The target is a KTSC domain-containing protein from Acidobacteriota.

Target sequence: MQRIPIPSKEITQVGYQERSETLEIKFEPGGVYHFFNVPADVFDGLMNAASKEGYYQSKIGRRFPCSRVG

Starting antibody Fv, numbered sequentially along each chain: VH: EVQLVQSGAEVKKPGESLKISCKGSGYTFASSTIGWVRQMPGKGLEWMGDIVAYDDEIYYSEKFKVQVTISADKSISTAYLQWSSLKASDTAMYYCARLDFMKSFALAYWGQGTLVTVSS VL: DIVMTQTPLSLSVTPGQPASISCRSSQSVTNRGGTSRLHWYLQKPGQSPQLLIYEASRRNEGVPDRFSGSGSGTDFTLKISRVEAEDVGVYYCMQALADPFTFGQGTKVEIK

Predicted starting complex, target first:
Amino acid sequence: MQRIPIPSKEITQVGYQERSETLEIKFEPGGVYHFFNVPADVFDGLMNAASKEGYYQSKIGRRFPCSRVG
Amino acid sequence: EVQLVQSGAEVKKPGESLKISCKGSGYTFASSTIGWVRQMPGKGLEWMGDIVAYDDEIYYSEKFKVQVTISADKSISTAYLQWSSLKASDTAMYYCARLDFMKSFALAYWGQGTLVTVSS
Amino acid sequence: DIVMTQTPLSLSVTPGQPASISCRSSQSVTNRGGTSRLHWYLQKPGQSPQLLIYEASRRNEGVPDRFSGSGSGTDFTLKISRVEAEDVGVYYCMQALADPFTFGQGTKVEIK
């Protein structure tokens, strides 16, 4: 999955594959996670959020199943 | 260095109100989640709830939902736990903790605790 | 609420000997993606709790490698390969999969 660099402190790269509804997040420090069944509007919300870390904690991190991949 | 500094110990009577604080430093408070944990004397740990500072989303454990109010003031990097009417059964140590979203919301950083004593 | 059950509730250990603490949950705390939102804490006498292990098996920064965690689903174990005097305190497991987050009852570890 191709990741895009994010100008934020702890979430530093984000990738999204719409067909599979899979969101990939690289944390610094922390590692790389896949989040499953993530609708495109949630991904769009993350990309438009004033705080990526704030949006993640509110809308993603406790709402979608995930797997650590790196 | 991430630090959480809580307000000092309190001695109160039943029926009084109380607001205790948890001030964070060494991180961006506006993008954090702060939780509250109760430990009754000689007992284990109990999750009370948390607040996401980004949008003030609050989760309350059902046991505590009508007993306390959780809030935050981002301008001074401070989270609060408050009671409108204390009971003797509220006597406990209260910890704040910063949830680490990169560690599956583990409680990675803890305040020193605020001892609240409620007695006649 | 997910009930977390620790065994034993108390453990007295000769220094240098291993210790093992079990944590069982009333329902799975491993999400469908395979991540276990199961964390371990140590509360030393007179101190705040501190994070030891997160996601069942990952050591927090600064935690000695004599601590290890394992398990998935509903059954988890914390092991201390050689107990030291500084390891005395109460150990708690916690699940962060479902609201409300819940702790086990704690396991008191003492040196005999």

All structures and binding effects described here are a computational model's estimates, presumably reasonable but not measured.

The first round makes the swaps heavy Glu57→Leu/light Asp99→Thr. The glutamate contacts target Ser58 and Arg63, and the aspartate pairs with target Arg62. The predicted effect on binding, judged against the starting design, is neutral. Both replacements only graze those partners, and heavy Asp55 loses its salt bridge to target Lys59, suggesting that these ion pairs contribute little overall. The starting design remains the current lead.

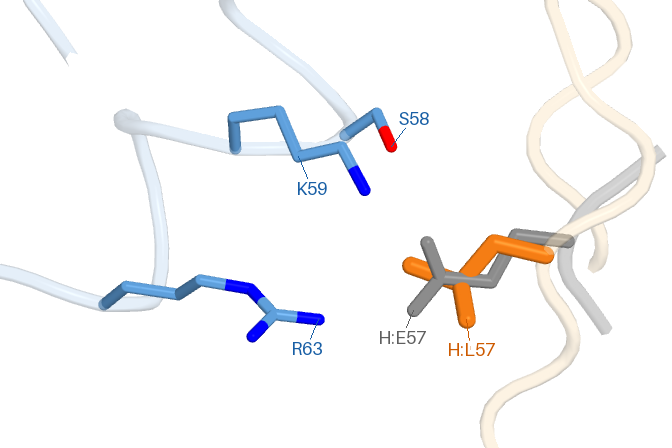
Heavy Glu57→Leu beside target Ser58, Lys59 and Arg63, with the old side chain gray, the new one orange and target residues blue. Only one of the repeated predictions is pictured each time, with dashes for its possible hydrogen bonds; the discussion ignores those that don't recur across predictions.

Round two introduces heavy Val52→Ile/Met102→Lys. The valine rests on target Ser58, and the methionine, in CDR-H3, on target Glu10, Phe27 and Pro29. Predicted binding surpasses that of the current lead, and both swaps are kept. The isoleucine also reaches target Gln57, while the lysine preserves the packing and adds a salt bridge to Glu10. Lysine probably suits this mixed patch because its charge sits on a long aliphatic stem, although either swap could supply the gain.

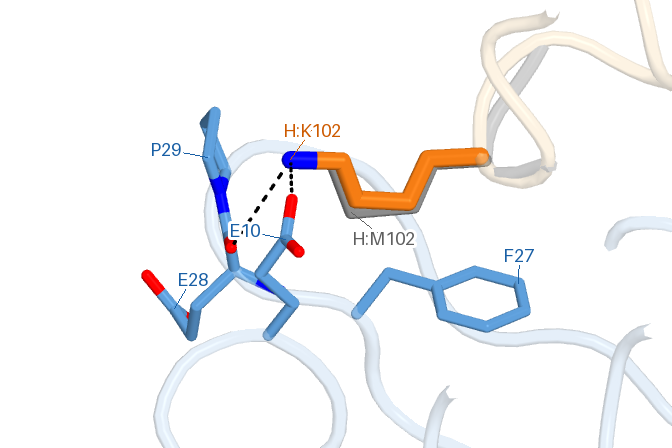
Heavy Met102→Lys beside target Glu10, Phe27 and Pro29.

Round three tests heavy Asp50→Ala/Lys102→Asp, replacing the salt-bridge partners of target Arg62 and Glu10, respectively. The pair greatly weakens predicted binding and is dropped. The antibody can no longer be placed reliably on the target, plausibly because two ion pairs disappear and an acid would face Glu10.

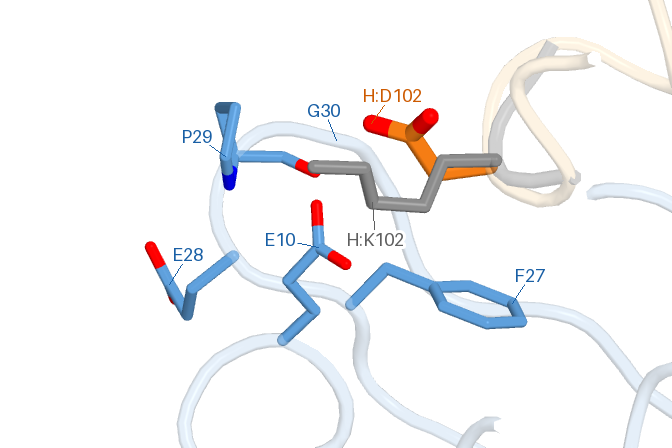
Heavy Lys102→Asp beside target Glu10, Phe27 and Glu28.

Round four alters CDR-L1 with light Arg32→Ser/Gly34→Leu. The arginine lies against target Pro65, and the glycine brushes target Cys66. The variant is modelled as equivalent to the current lead, which stands. The serine makes only glancing contacts, the leucine finds no steady partner, and light Asn31 and Thr35 lose hydrogen bonds to the Cys66 backbone. This loop apparently tolerates some loosening.

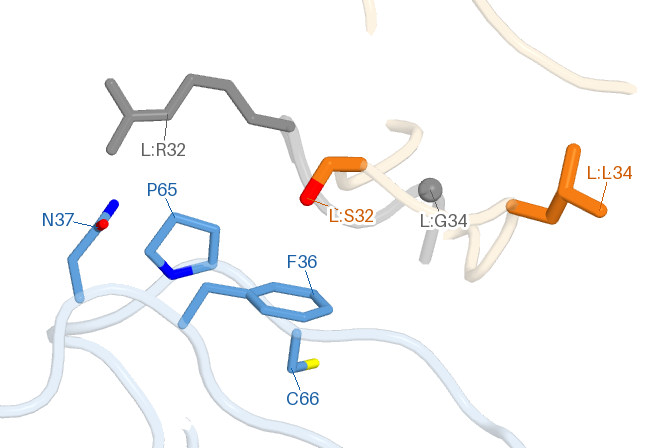
Light Arg32→Ser/Gly34→Leu near target Phe36, Pro65 and Cys66.

In round five, heavy Tyr59→His/light Asp99→Arg changes two neighbours of target Arg62, one packing against it and one pairing with its charge. The computed effect on binding is a large reduction, and the current lead stays. No dependable binding arrangement emerges. Repulsion between the arginines is a likely cause, since threonine was tolerated at light 99, but the histidine may contribute.

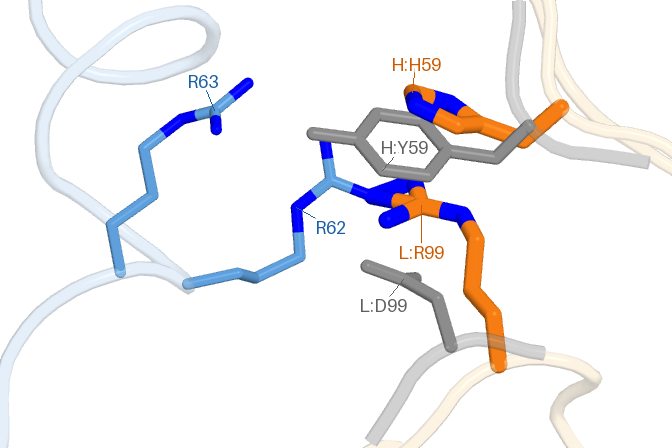
Heavy Tyr59→His/light Asp99→Arg near target Arg62 and Arg63.

Round six brings heavy Thr33→Gln/Phe105→Val. The threonine hydrogen-bonds to target Gln57, and the phenylalanine covers target Gln57, Gly61 and Arg62. Predicted binding trails far behind that of the current lead. The glutamine merely skims the surface and the valine makes no lasting contact, so the failure may reflect losing both polar and nonpolar holds around Gln57.

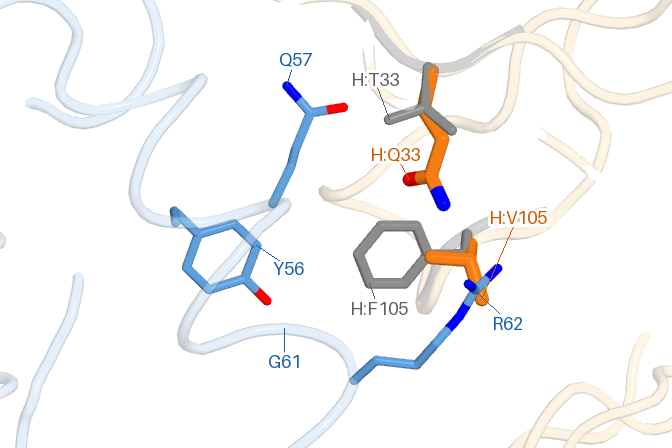
Heavy Thr33→Gln/Phe105→Val near target Gln57, Gly61 and Arg62.

Round seven applies heavy Ile52→Phe/Tyr54→Val in CDR-H2. The isoleucine touches target Gln57 and Ser58, while the tyrosine spans target Ser51, Gly54 and Tyr55. These swaps sharply weaken modelled binding and are discarded. Although the phenylalanine extends to target Arg62 and new polar contacts appear nearby, the valine retains only Gly54. Lost coverage of the helix, or crowding at heavy 52, could be responsible.

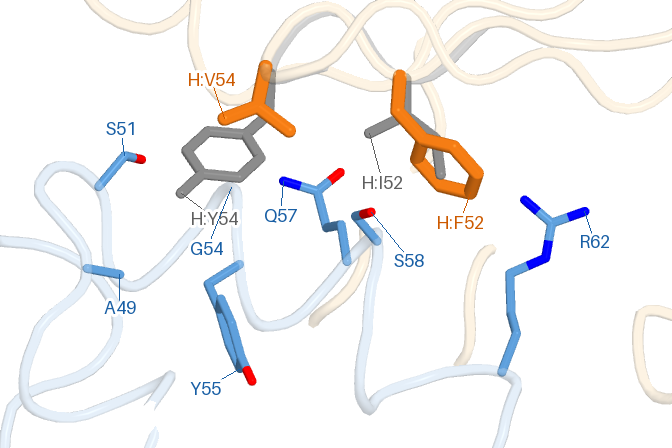
Heavy Ile52→Phe/Tyr54→Val near target Gly54, Tyr55, Gln57 and Ser58.

Round eight examines heavy Ser31→Asp/Tyr54→Phe, changing the same tyrosine and a serine whose backbone bonds to target Gln57. The variant is predicted to bind like the current lead and is not adopted. The phenylalanine keeps the tyrosine's contacts, suggesting that the hydroxyl is dispensable. The aspartate gains a hydrogen bond to target Ser51 but approaches the like charge of target Glu53, effects that may cancel.

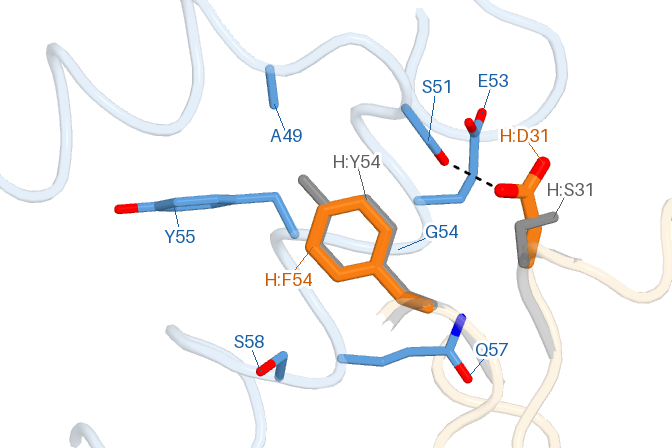
Heavy Ser31→Asp/Tyr54→Phe near target Ser51, Glu53 and Tyr55.

Round nine makes light Asn31→Asp/Phe101→Trp. The asparagine touches target Pro65 and bonds to the target Cys66 backbone, and the phenylalanine meets target Arg62. The predicted effect on binding is an improvement, and both swaps join the current lead. Those contacts persist, and light Arg37 gains a bond to the target Phe64 backbone, though light Gly33 and Asp99 lose polar contacts. The larger indole may cover Arg62 better, but the contacts offer no clear explanation.

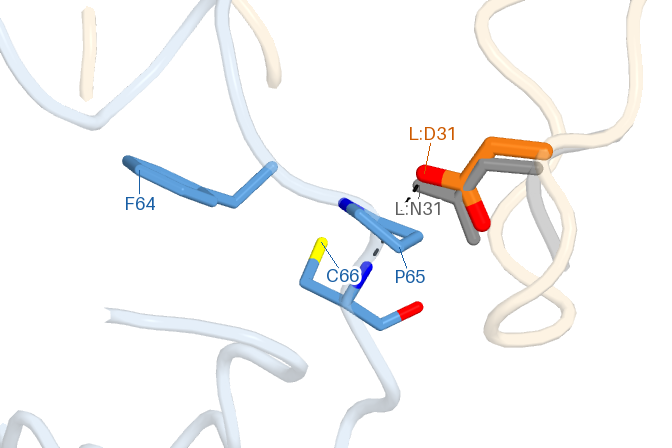
Light Asn31→Asp beside target Phe64, Pro65 and Cys66.

Round ten tries heavy Ser31→Thr/Glu57→Met, where the serine bonds to target Gln57 and the glutamate to target Ser58 and Arg63. Computed binding resembles that of the current lead, which is retained. The threonine keeps the backbone bond, the methionine makes only faint contact, and heavy Thr33 loses its backbone bond to Gln57. The glutamate again seems expendable.

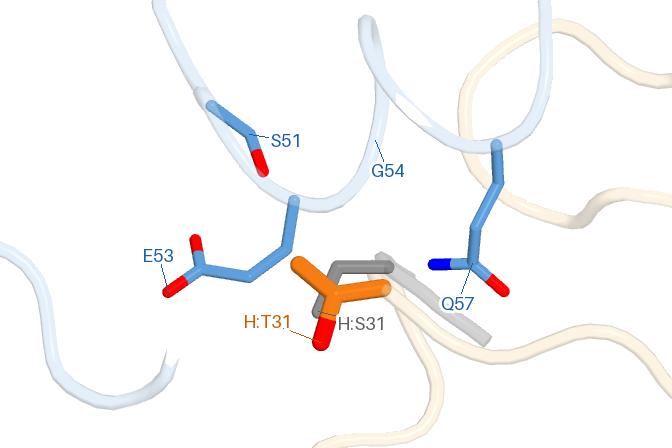
Heavy Ser31→Thr beside target Ser51, Glu53 and Gln57.

In round eleven, heavy Lys102→Met/light Thr35→Val replaces the partner of target Glu10 and a threonine hydrogen-bonded to the target Cys66 backbone. The pair weakens predicted binding and is rejected. The methionine packs without a salt bridge, the valine touches target Tyr33, Cys66 and Ser67 without hydrogen bonds, and light Arg37 loses its bonds to the target backbone. Packing apparently fails to compensate for these polar losses.

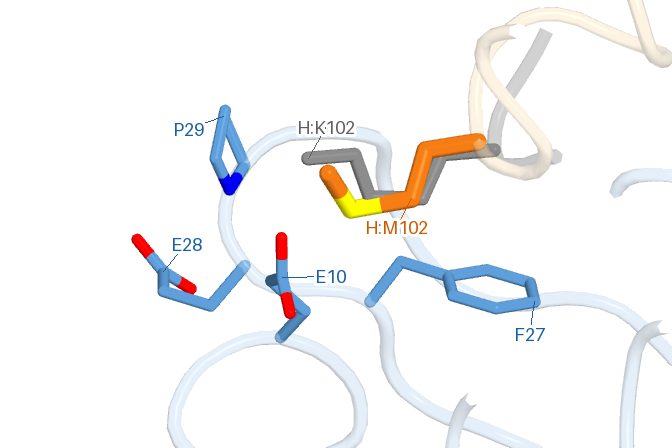
Heavy Lys102→Met beside target Glu10, Phe27 and Pro29.

Round twelve tests heavy Phe101→Trp/Lys102→Tyr. The phenylalanine nestles among target Glu10, Ile11, Phe27, Glu53, Tyr56 and Gln57, next to the lysine's salt bridge. The variant is modelled as a severely compromised binder and is set aside. The tryptophan meets the same residues, while the tyrosine touches target Phe27 and Pro29 but not Glu10. Lost charge pairing and excess bulk are both plausible causes.

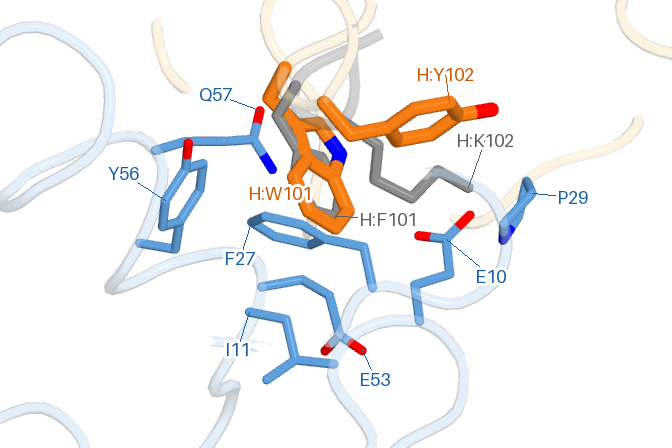
Heavy Phe101→Trp/Lys102→Tyr near target Glu10, Ile11, Phe27 and Tyr56.

Round thirteen combines heavy Glu57→Leu/light Thr35→Leu, at positions contacting target Ser58 and Arg63, and target Cys66, respectively. Judged against the current lead, the expected effect on binding is an improvement, and both are carried forward. Light Leu35 keeps the bond between its backbone and that of Cys66 while reaching target Tyr33, and light Glu55 gains a salt bridge to target Arg68. Heavy Leu57 hardly engages the target, so the light-chain swap seems the likelier source, though it is never tested alone.

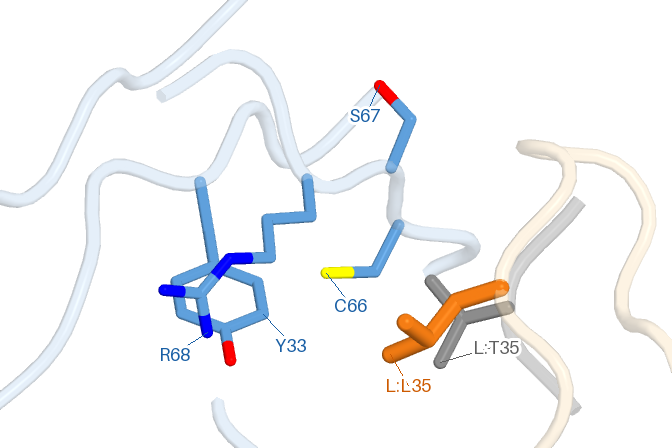
Light Thr35→Leu beside target Tyr33, Cys66 and Arg68.

Round fourteen introduces heavy Lys102→Val/light Gly34→Phe. The lysine engages target Glu10 and Phe27, and the glycine grazes target Cys66. Predicted binding trails that of the current lead. The valine keeps only Phe27, the phenylalanine meets target Ser67, and light Leu35 loses its backbone bond. The missing salt bridge to Glu10 is again a probable contributor.

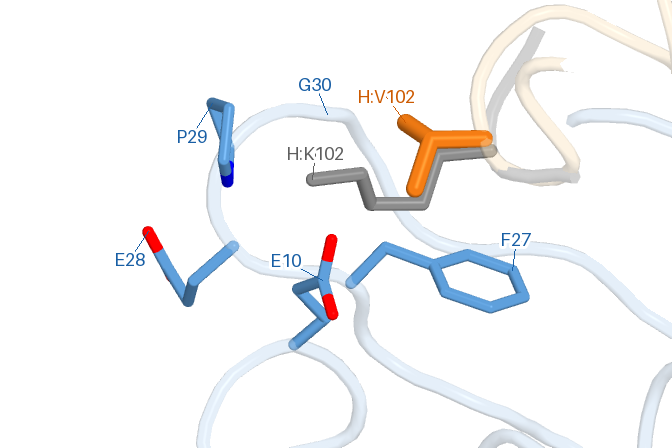
Heavy Lys102→Val beside target Glu10, Phe27 and Pro29.

In round fifteen, heavy Tyr54→Phe/light Asp31→Tyr changes the ring over target Gly54 and the acid bonded to the target Cys66 backbone. The swaps have essentially no effect on computed binding and are not kept. The phenylalanine preserves the helix contacts. The new tyrosine rests on target Pro65 and Cys66, perhaps offsetting hydrogen bonds lost there and elsewhere.

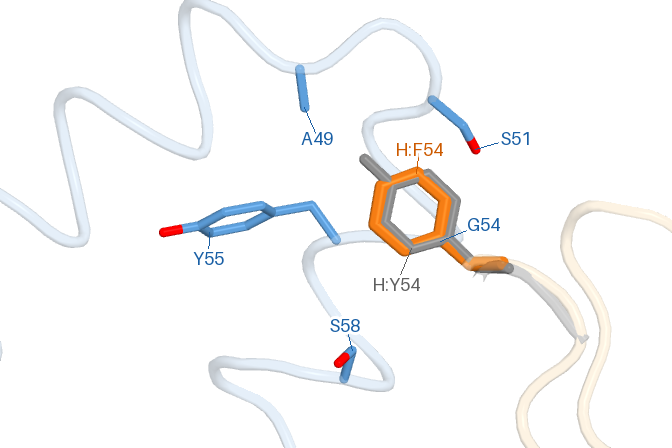
Heavy Tyr54→Phe beside target Ser51, Gly54 and Tyr55.

Round sixteen applies heavy Tyr59→Phe/Phe101→Trp. The tyrosine flanks target Arg62, and the phenylalanine occupies the site around target Ile11, Phe27 and Tyr56. The variant behaves in the prediction as a compromised binder and is dropped. Both new rings keep the old partners, but heavy Phe105 loses contact with Tyr56, hinting that the indole crowds its surroundings. A role for the missing hydroxyl cannot be excluded.

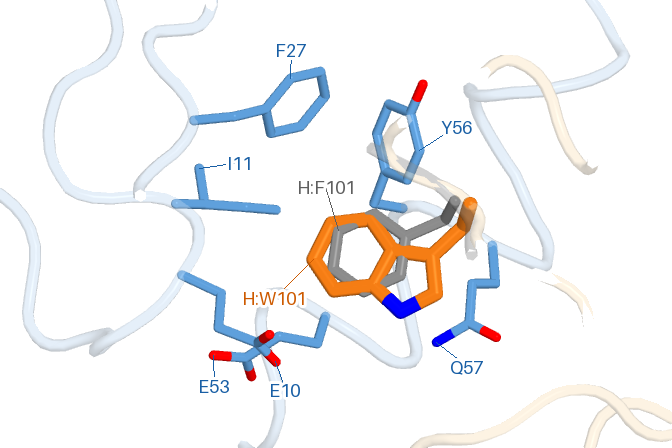
Heavy Phe101→Trp beside target Ile11, Phe27 and Tyr56.

Round seventeen makes heavy Asp50→Tyr/Tyr59→Gly, replacing an acid and a ring that both engage target Arg62. The predicted effect on binding, relative to the current lead, is a reduction. The new tyrosine packs against and hydrogen-bonds to Arg62, while the glycine has no stable contact. One neutral ring seems a poor substitute for a salt bridge and a ring together.

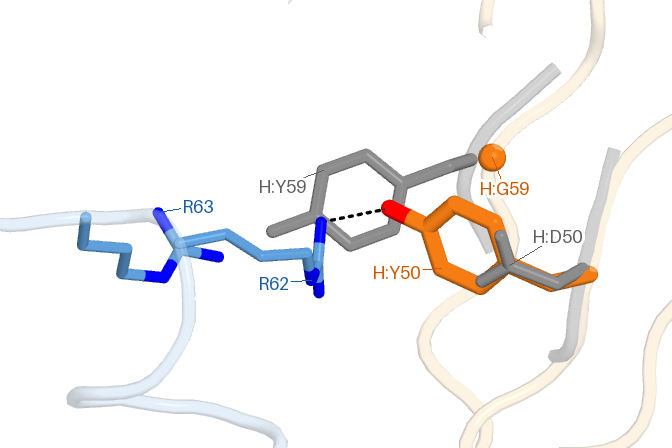
Heavy Asp50→Tyr/Tyr59→Gly near target Arg62 and Arg63.

The best design is therefore that of round thirteen, which is predicted to bind far better than the start. It carries heavy Val52→Ile/Glu57→Leu/Met102→Lys and light Asn31→Asp/Thr35→Leu/Phe101→Trp.

Final sequence: VH: EVQLVQSGAEVKKPGESLKISCKGSGYTFASSTIGWVRQMPGKGLEWMGDIIAYDDLIYYSEKFKVQVTISADKSISTAYLQWSSLKASDTAMYYCARLDFKKSFALAYWGQGTLVTVSS VL: DIVMTQTPLSLSVTPGQPASISCRSSQSVTDRGGLSRLHWYLQKPGQSPQLLIYEASRRNEGVPDRFSGSGSGTDFTLKISRVEAEDVGVYYCMQALADPWTFGQGTKVEIK

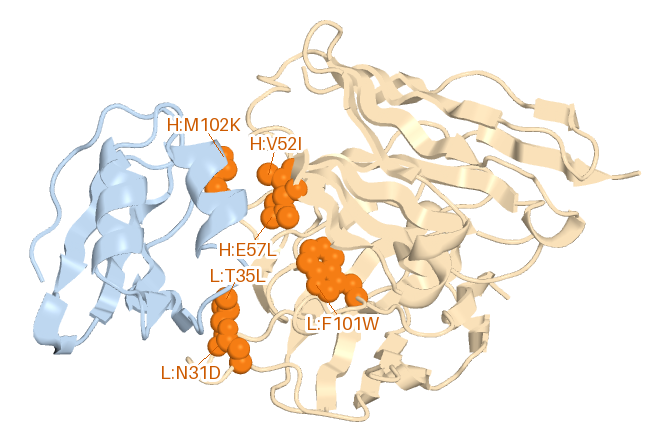
The final complex, with the target pale blue, the binder pale orange and side chains that differ from the start as orange spheres.

Because the swaps come in pairs, preferences at single positions remain inferences. The predictions favor phenylalanine at heavy 101, among target Ile11, Phe27 and Tyr56, and lysine at heavy 102, pairing with target Glu10. Along the target helix, they favor threonine at heavy 33, an aliphatic residue at heavy 52 and aromatic rings at heavy 54 and 105. Target Arg62 appears best served by an acid at heavy 50, with rings at heavy 59 and light 101. At the target strand containing Cys66, the preferred arrangement combines backbone hydrogen bonding with leucine at light 35.

Heavy 31 and 57 seem permissive, as does light 32. The predictions argue against replacing heavy Lys102, enlarging heavy Phe101, shrinking the rings that cover the helix, or placing a like charge opposite target Glu10 or Arg62.